The antibody Fv in this run covered a patch of a DUF1257 domain-containing protein from Chitinophaga, made up of a short helix, the loop leading into it, a second loop to one side and a little strand surface to the other. Every structure and binding outcome here came from computational prediction, and none was measured.

Target sequence: MSVRFDIRPLITLGETQWNESVQKKEAFSIQTNMKSEGLIRNTLTKLYKAKINGKGNVFETVIYGCQLVFQMNGSGFYEVQYFYDVESGDVRALVDDIQAEYKGMVQDYVYNTIKAKAEEKGLVLEQEAVQKNQSIVLTFNLNG

Starting Fv: VH: EVQLVESGGGLVQPGGSLRLSCAASGFDFEYRSIHWVRQAPGKGLEWVAAILPVYGRAYYADSVKGRFTISADTSKNTAYLQMNSLRAEDTAVYYCSRLSNNEEGNVWGQGTLVTVSS VL: DIQMTQSPSSLSASVGDRVTITCRASQDINIFLAWYQQKPGKAPKLLIYSATNLRSGVPSRFSGSRSGTDFTLTISSLQPEDFATYYCQQYDYYPYTFGQGTKVEIK

This is the structural model for those sequences.
Amino acid sequence: MSVRFDIRPLITLGETQWNESVQKKEAFSIQTNMKSEGLIRNTLTKLYKAKINGKGNVFETVIYGCQLVFQMNGSGFYEVQYFYDVESGDVRALVDDIQAEYKGMVQDYVYNTIKAKAEEKGLVLEQEAVQKNQSIVLTFNLNG
Amino acid sequence: EVQLVESGGGLVQPGGSLRLSCAASGFDFEYRSIHWVRQAPGKGLEWVAAILPVYGRAYYADSVKGRFTISADTSKNTAYLQMNSLRAEDTAVYYCSRLSNNEEGNVWGQGTLVTVSS
Amino acid sequence: DIQMTQSPSSLSASVGDRVTITCRASQDINIFLAWYQQKPGKAPKLLIYSATNLRSGVPSRFSGSRSGTDFTLTISSLQPEDFATYYCQQYDYYPYTFGQGTKVEIK
């Protein structure tokens, strides 16, 4: 007898709070699907060893000369704001890399959480597989 | 003054290779993207490739992906376009350029002609 | 990839005419649209950046506008030196893309 869990990269929930100091400069915005400040910080540190200033609904960093401001929006996702002195294509490329790593971190978090809870409940891992869509399928044996 | 100067164009046979250079001066080369744009005789402009030297990651038009490689040498303030497996449709004037979000950053070189012909 | 659909491909007009050239982006590119003028044998020259901003030194008869993904270059009173080919270009997403161009001929 086996039980399956499908782990997919991402889905986020959150809240929005504006920081008025960020609106002093002409800014452009890229929408993202990132909700977890902690995972974003881990992503930036892993990829770029980034120095991050601020916390919560607004924080910022400089990556390869591009100032990036992460700001929680009205739908509960972080936007990445940038300014006129950087190329939009370069910023979008950085954000794509950040989101890809972030999604991997979300998947790893859920994967480890499910394995820990399954062990706590006496389930035994039977199979682990990566699907075409990059989801991870864990199959557990029920004892008895 | 901001200046970009292309070199390395010439006549090459189909299937051959050529390396273009873009010598840059007057700006912080490491932190500004360099682009290659080409124009076939009597045709419109086509974006080819870009690199941000400090980042090192390159982006390509589908028409050249897998055949062309853009690179940058920050010690020489020079970007390169290595063109392999050349085809007749690659015949064009090749410009290097700073395509930017503001007027001050937009600078083009004079262009260098690449002719791919038997 | 973002396609830039530019129209018309060519036009003829008289000195003093109002000329309008349009570009449509296949998806939202915000304001990241440039207009270039190119004369034979020369590199393109930037006229308009950020959809509506006139580059310093460009005559005020040139203007740009945006409505969603539709962008327009207008020459309010065509002059003999405006004979050229005009291109729009999006610079929001890699790969960057140009419209196919509009050749403006003076009657």

Numbering runs sequentially along each chain, with no antibody scheme. Binder residues are marked heavy or light, and all others belong to the target.

In the starting model, heavy Tyr31, Val54 and Tyr55 gathered around the target's loop residue Tyr64, while heavy Tyr55 and Arg57 engaged Asp97 on the helix. Near the beginning of that helix, Glu87 accepted hydrogen bonds from heavy His35 and light Tyr94 and Tyr96, and Asp90 from heavy Ser33 and light Tyr94. Light Asp92 formed a salt bridge with Arg92, and light Phe32 lay against Phe28.

The first candidate had phenylalanine in place of heavy Tyr59 and valine in place of light Tyr94, and was expected to be a much weaker binder than the start. Heavy Tyr59 had rested on Ala93, while light Tyr94 had covered Gly89 and Asp90 besides making its hydrogen bonds. Valine has neither that reach nor a hydroxyl, which suggested a cause, but the complex could not be modelled reliably.

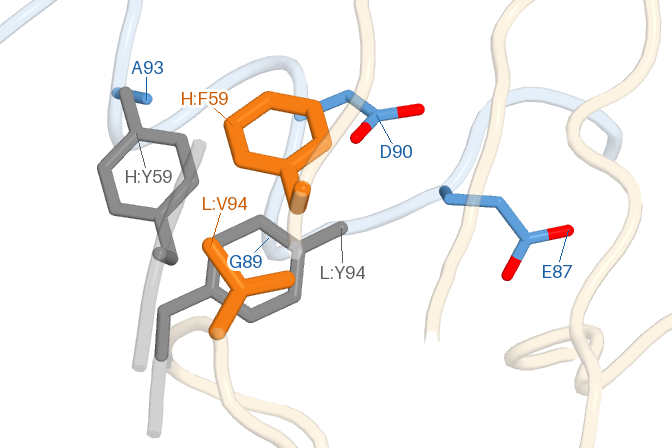
Valine in place of light Tyr94 and phenylalanine in place of heavy Tyr59 near Glu87, Gly89, Asp90 and Ala93, with old side chains gray, new ones orange and target residues blue. Here and below, any dashes link polar atoms that lie close in one sampled model; the text counts only contacts that most of the models share.

With proline in place of heavy Ser33 and aspartate in place of heavy Asn101, the next candidate was also expected to bind far more weakly. The serine had hydrogen-bonded to Asp90, and the asparagine to the backbone of Val86. No dependable pose emerged. Proline cannot donate a hydrogen bond and aspartate brings negative charge toward Glu87, so either could have been responsible.

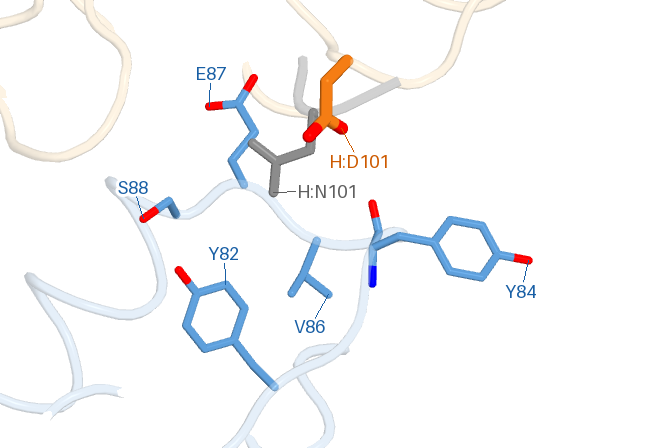
Aspartate in place of heavy Asn101, laid onto the earlier pose beside Tyr82, Tyr84, Val86, Glu87 and Ser88.

Tyrosine in place of light Phe32, together with valine in place of light Tyr94, gave what was expected to be a much weaker binder. The phenylalanine had touched Phe28 and Ser88, but what tyrosine did there could not be read from so uncertain a model. The valine was shared with the first candidate, which added to the suspicion that light Tyr94 was needed.

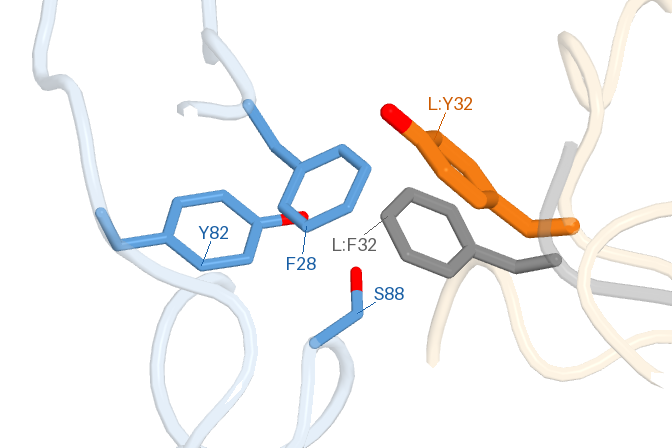
Tyrosine in place of light Phe32, laid onto the earlier pose near Phe28, Tyr82 and Ser88.

A candidate with phenylalanine in place of heavy Tyr31 and glycine in place of heavy Asn101 was expected to be a weaker binder. The new ring still lay on Tyr64 and Gly65, but glycine made no lasting contact. Heavy His35 and light Tyr94 also lost their hydrogen bonds to Glu87, and heavy Leu52 left Asp90. A more flexible CDR-H3 may have loosened the centre of the interface.

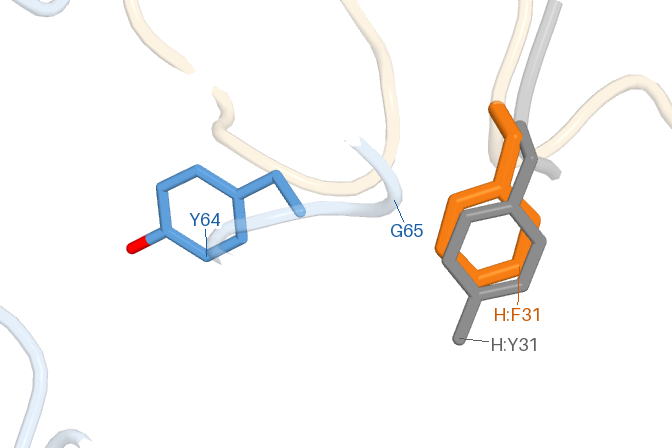
Phenylalanine in place of heavy Tyr31, with Tyr64 and Gly65.

Leucine in place of heavy Tyr31 and phenylalanine in place of heavy Asn101 were expected to make a far weaker binder. The Fv found no convincing position on the target. Leucine lacks the flat ring that had met Tyr64 and Gly65, and phenylalanine may have been too bulky beside Val86, but the two effects could not be separated.

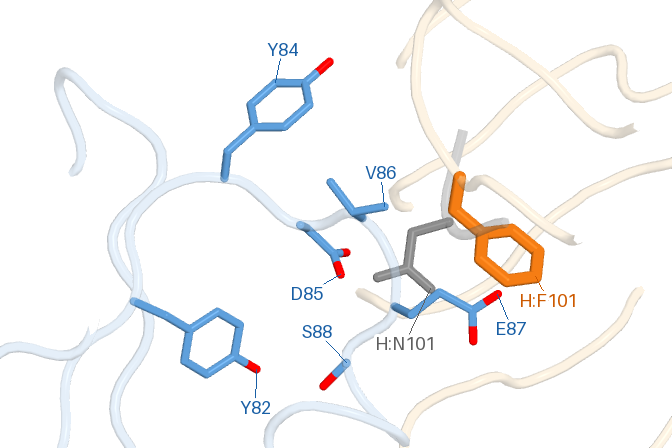
Phenylalanine in place of heavy Asn101, with Tyr82 and the stretch from Tyr84 to Ser88.

Next came arginine in place of heavy Tyr55 and proline in place of heavy Asn101. This candidate was expected to be a stronger binder and became the running best. The tyrosine had touched Tyr64 and Leu94 and hydrogen-bonded to Asp97, whereas the arginine kept only the Tyr64 contact. Proline exchanged the hydrogen bond to Val86 for packing against Val86 and Glu87.

The pose shifted as well. Heavy Leu52 reached Tyr64, light Asn30 reached Phe28, and the backbone of light Tyr91 bonded to that of Gly89. Heavy Tyr31 left Gly65, and hydrogen bonds from light Tyr94 to Glu87 and light Tyr96 to Gly89 disappeared. Proline may have steadied CDR-H3, and arginine may have suited the acidic surface, but neither mutation was tested alone.

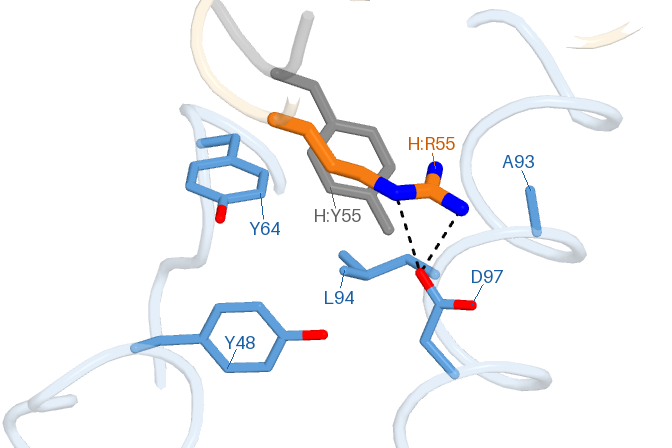
Arginine in place of heavy Tyr55, among Tyr48, Tyr64, Ala93, Leu94 and Asp97.

On that background, threonine in place of heavy Leu52 and glutamate in place of light Tyr94 were expected to weaken binding greatly. The leucine had leaned on Tyr64, and the tyrosine had still covered Gly89 and bonded to Asp90. The new complex was too uncertain to interpret, though replacing a ring with a carboxylate beside Asp90 and Glu87 would plausibly cause repulsion.

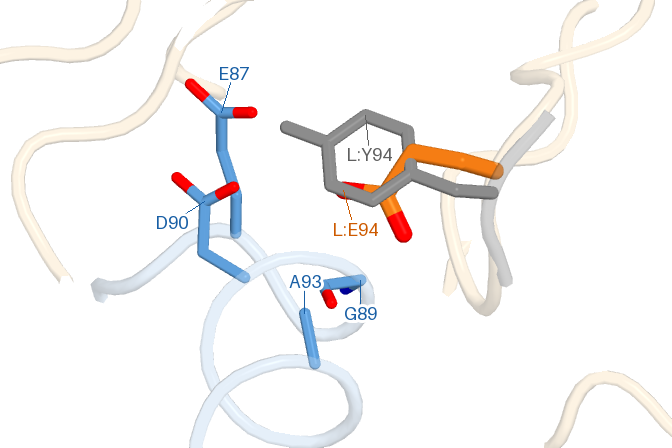
Glutamate in place of light Tyr94, laid onto the earlier pose near Glu87, Gly89, Asp90 and Ala93.

The candidate carrying glutamine in place of heavy Ser33 and lysine in place of heavy Ser100 was expected to be a much weaker binder. Heavy Ser33 had bonded to Asp90, while heavy Ser100 had only grazed Glu87. Both replacements could in principle bond to these acids, yet no reliable pose resulted, perhaps because there was too little room for longer side chains.

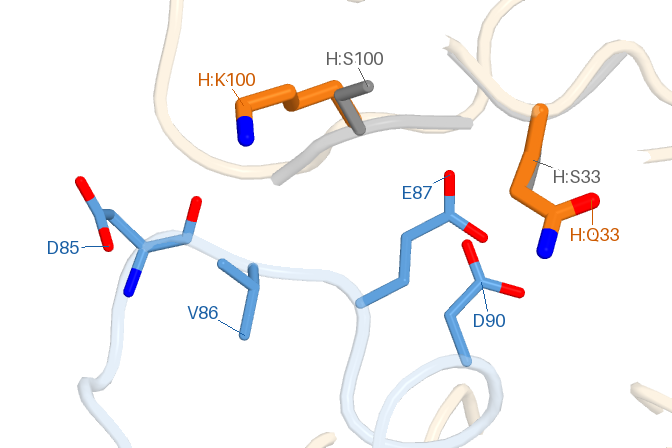
Glutamine in place of heavy Ser33 and lysine in place of heavy Ser100, laid onto the earlier pose near Asp85, Val86, Glu87 and Asp90.

A far weaker binder was likewise expected from arginine in place of heavy Leu99 with leucine in place of light Tyr96. Heavy Leu99 had hardly met Glu87, but light Tyr96 had hydrogen-bonded to it and lain against both it and Gly89. The model did not settle on an interface. Loss of that hydroxyl and ring was a likely cause, although the long arginine may also have fitted badly.

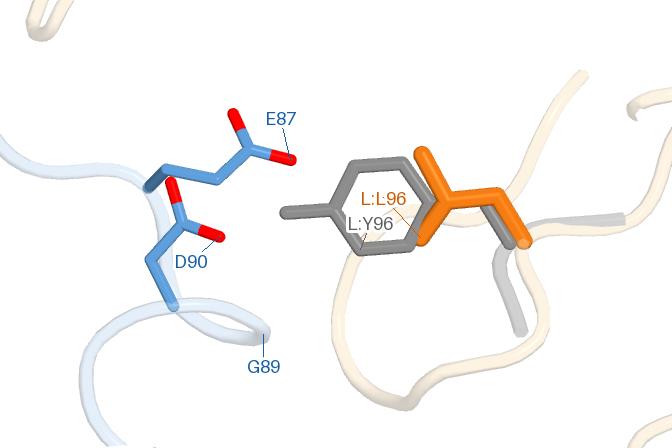
Leucine in place of light Tyr96, with Glu87, Gly89 and Asp90.

Isoleucine in place of heavy Val54 and glycine in place of heavy Ala58 produced a candidate expected to be a stronger binder, and both were carried forward. Isoleucine sat against Tyr64 as valine had, while heavy position 58 made no persistent contact in either form. Heavy Arg55 gained a hydrogen bond to the backbone of Ala93. The extra carbon may have improved the fit to Tyr64, or glycine may have let CDR-H2 adjust.

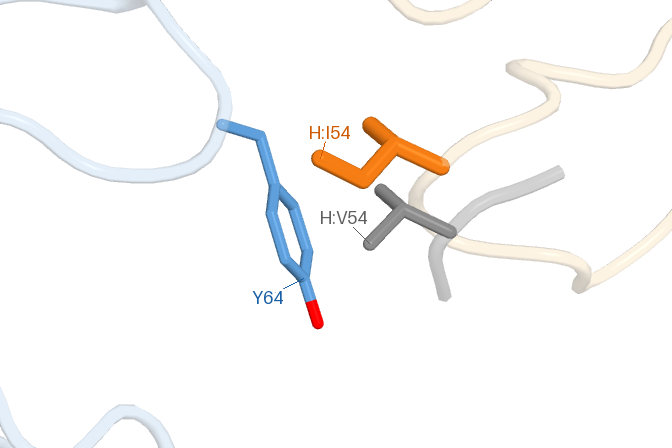
Isoleucine in place of heavy Val54, beside Tyr64.

With lysine in place of heavy Arg57 and lysine in place of light Phe32, the candidate was expected to be a stronger binder and took over as the running best. Heavy Lys57 preserved the salt bridge to Asp97. Light Phe32 had simply packed against Phe28, Tyr82 and Ser88, whereas lysine stayed against Phe28 and hydrogen-bonded to the other two. A greasy stem with a polar tip seemed to suit that mixed patch, though the gain belonged to the pair.

Elsewhere, heavy Leu52 regained Asp90, heavy Arg55 reached Leu94, and light Tyr96 bonded to the Gly89 backbone again. Heavy Arg55 and light Tyr91 gave up their bonds to the target backbone, and heavy Pro101 left Val86.

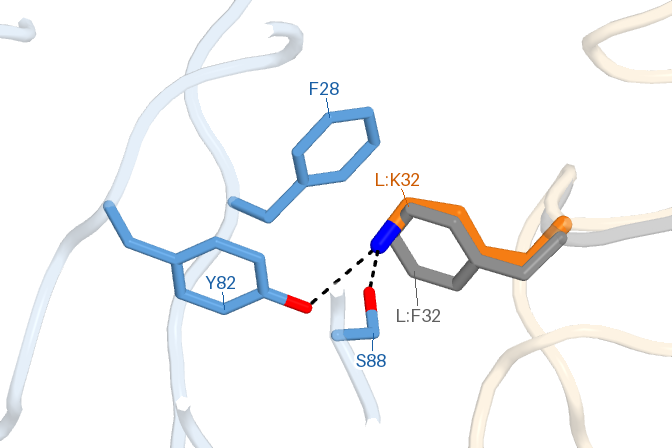
Lysine in place of light Phe32, with Phe28, Tyr82 and Ser88.

Proline in place of heavy Glu103 and leucine in place of light Tyr91 left the expected binding about the same, and were not kept. Heavy position 103 had no regular contact before or after, and light position 91 only brushed Ser88 and Gly89. Light Lys32 and Asp92 added contacts with Ser88 and heavy Pro101 with Glu87, apparently offsetting lost hydrogen bonds to Arg92 and the lost contact between heavy Arg55 and Leu94.

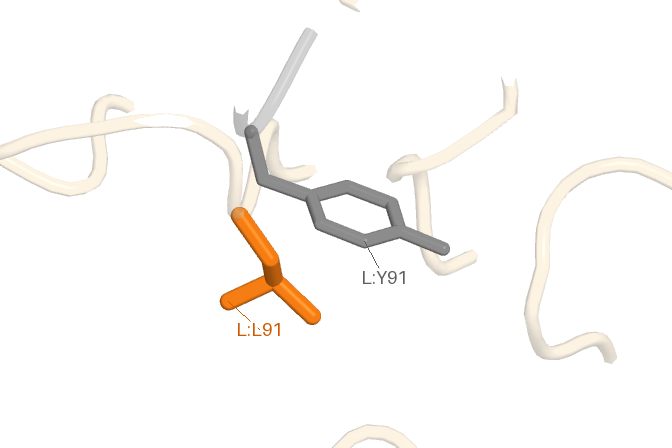
Leucine in place of light Tyr91, with no target residue near enough to be drawn.

Arginine in place of light Lys32 and aspartate in place of light Tyr93 were expected to give a weaker binder. The arginine retained Phe28 and the bond to Tyr82, but no longer bonded to Ser88 and brought its positive charge close to Arg92. Aspartate touched Arg92 without the tyrosine's hydrogen bond, and formed no salt bridge. Heavy Lys57 also lost Asp97 and heavy Arg55 lost Leu94, so repulsion was probably only part of the cost.

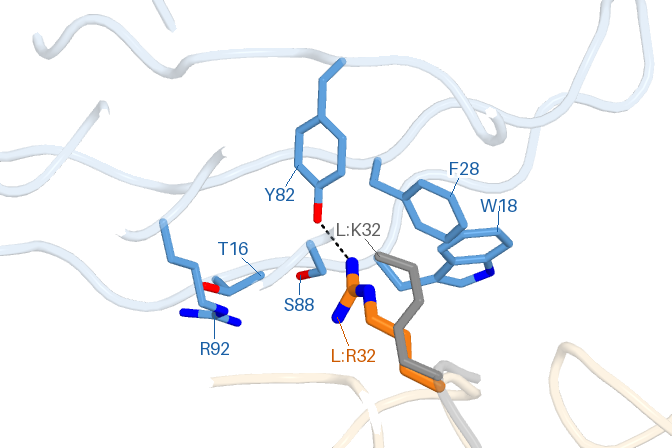
Arginine in place of light Lys32, surrounded by Thr16, Trp18, Phe28, Tyr82, Ser88 and Arg92.

A candidate with phenylalanine in place of heavy Tyr59 and glutamate in place of light Asp92 was expected to be a comparable binder, and the running best stood. Phenylalanine still rested on Ala93. Glutamate kept the links to Arg92 and added a hydrogen bond to Ser88, while heavy Arg55 left Ala93 and Leu94 and heavy Lys57 left Asp97. Tolerance of this phenylalanine pointed further to the valine as the first candidate's problem.

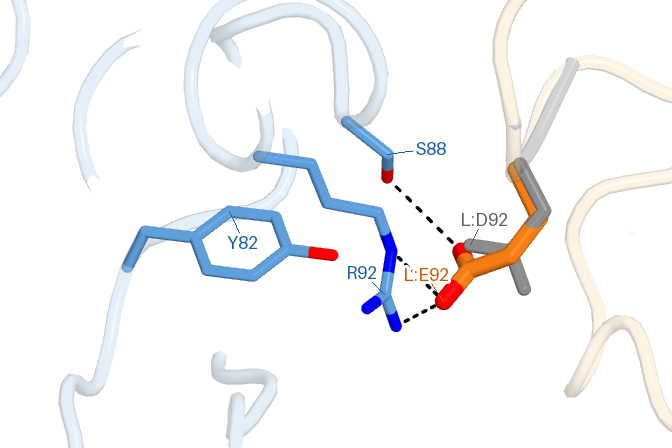
Glutamate in place of light Asp92 near Tyr82, Ser88 and Arg92, with the old binder laid onto the new pose.

Phenylalanine in place of heavy Leu52, paired with valine in place of light Ile31, was expected to yield a weaker binder. The ring added Tyr64 and Cys66 to the leucine's contact with Asp90, and valine still touched Phe28. However, heavy Arg55 lost Leu94 and heavy Lys57 lost its salt bridge. The extra bulk may have displaced CDR-H2, although a similar loss of contacts had cost nothing overall in the preceding candidate.

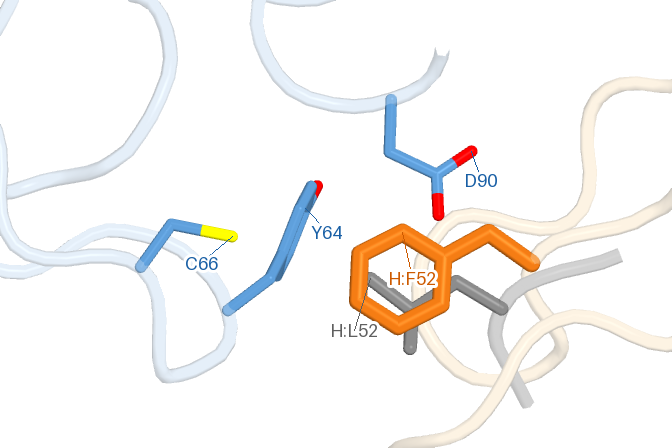
Phenylalanine in place of heavy Leu52, with Tyr64, Cys66 and Asp90.

Tyrosine in place of heavy Arg55 and phenylalanine in place of light Lys32 restored two starting residues, and the result was expected to be a weaker binder. By now the arginine lay along Tyr64, Ala93 and Leu94 and formed a salt bridge with Asp97. Tyrosine lost Ala93 and offered Asp97 only a hydrogen bond. Phenylalanine kept its packing but could not bond to Tyr82 or Ser88. Light Asp92 gained contacts with Ser88 and Arg92, evidently too little to compensate.

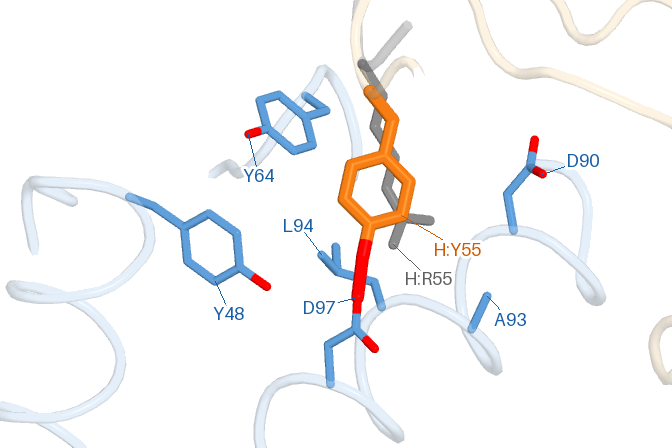
Tyrosine in place of heavy Arg55, among Tyr48, Tyr64, Asp90, Ala93, Leu94 and Asp97.

With aspartate in place of heavy Leu52 and tyrosine in place of heavy Leu99, the expectation was a much weaker binder. Heavy Leu52 had lain against Asp90, and heavy Leu99 at the fringe of Glu87. No trustworthy pose was obtained. An acid facing Asp90 would be expected to repel it, and the tyrosine may have added crowding.

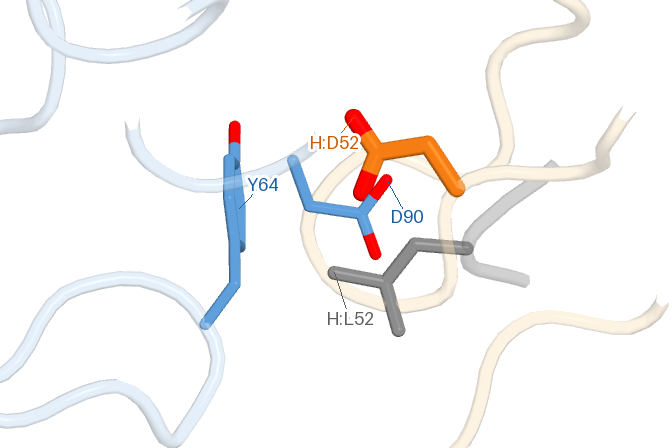
Aspartate in place of heavy Leu52, near Tyr64 and Asp90.

The best design overall was the candidate that introduced the two lysines. It carried heavy Ile54, Arg55, Lys57, Gly58 and Pro101 with light Lys32, had a confidently modelled interface, and was expected to be a much stronger binder than the start.

Final Fv: VH: EVQLVESGGGLVQPGGSLRLSCAASGFDFEYRSIHWVRQAPGKGLEWVAAILPIRGKGYYADSVKGRFTISADTSKNTAYLQMNSLRAEDTAVYYCSRLSPNEEGNVWGQGTLVTVSS VL: DIQMTQSPSSLSASVGDRVTITCRASQDINIKLAWYQQKPGKAPKLLIYSATNLRSGVPSRFSGSRSGTDFTLTISSLQPEDFATYYCQQYDYYPYTFGQGTKVEIK

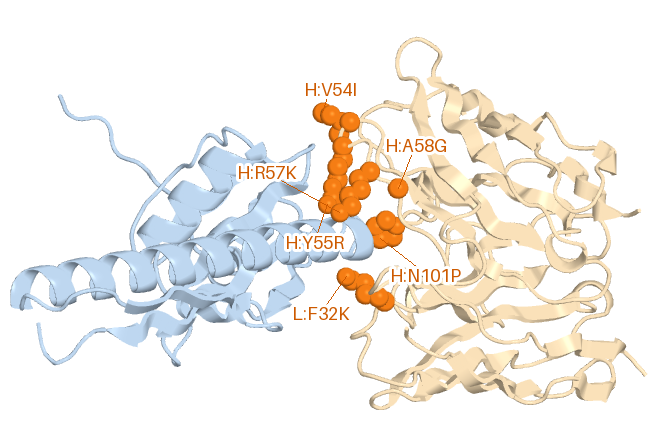
The whole final complex, with the target pale blue, the binder pale orange and side chains that differ from the start as orange spheres.

Bearing in mind that every mutation was tried in a pair, the predictions favored hydrogen-bond donors around Glu87 and Asp90: a small serine at heavy 33, histidine at heavy 35, and tyrosines at light 94 and 96, whose rings also covered Gly89. Around Tyr64 they favored an aromatic residue at heavy 31 and medium-sized aliphatic residues at heavy 52 and 54, with proline at heavy 101 in CDR-H3. Asp97 was best matched by positive charges at heavy 55 and 57, Ala93 by a ring at heavy 59, and Arg92 by an acid at light 92 beside tyrosine at light 93. Lysine at light 32 suited the patch formed by Phe28, Tyr82 and Ser88.

The predictions argued against replacing light Tyr94 or Tyr96, placing acids near Glu87 and Asp90, adding bulk at heavy 33, 52 or 99 to 101, and bringing an arginine close to the target's Arg92.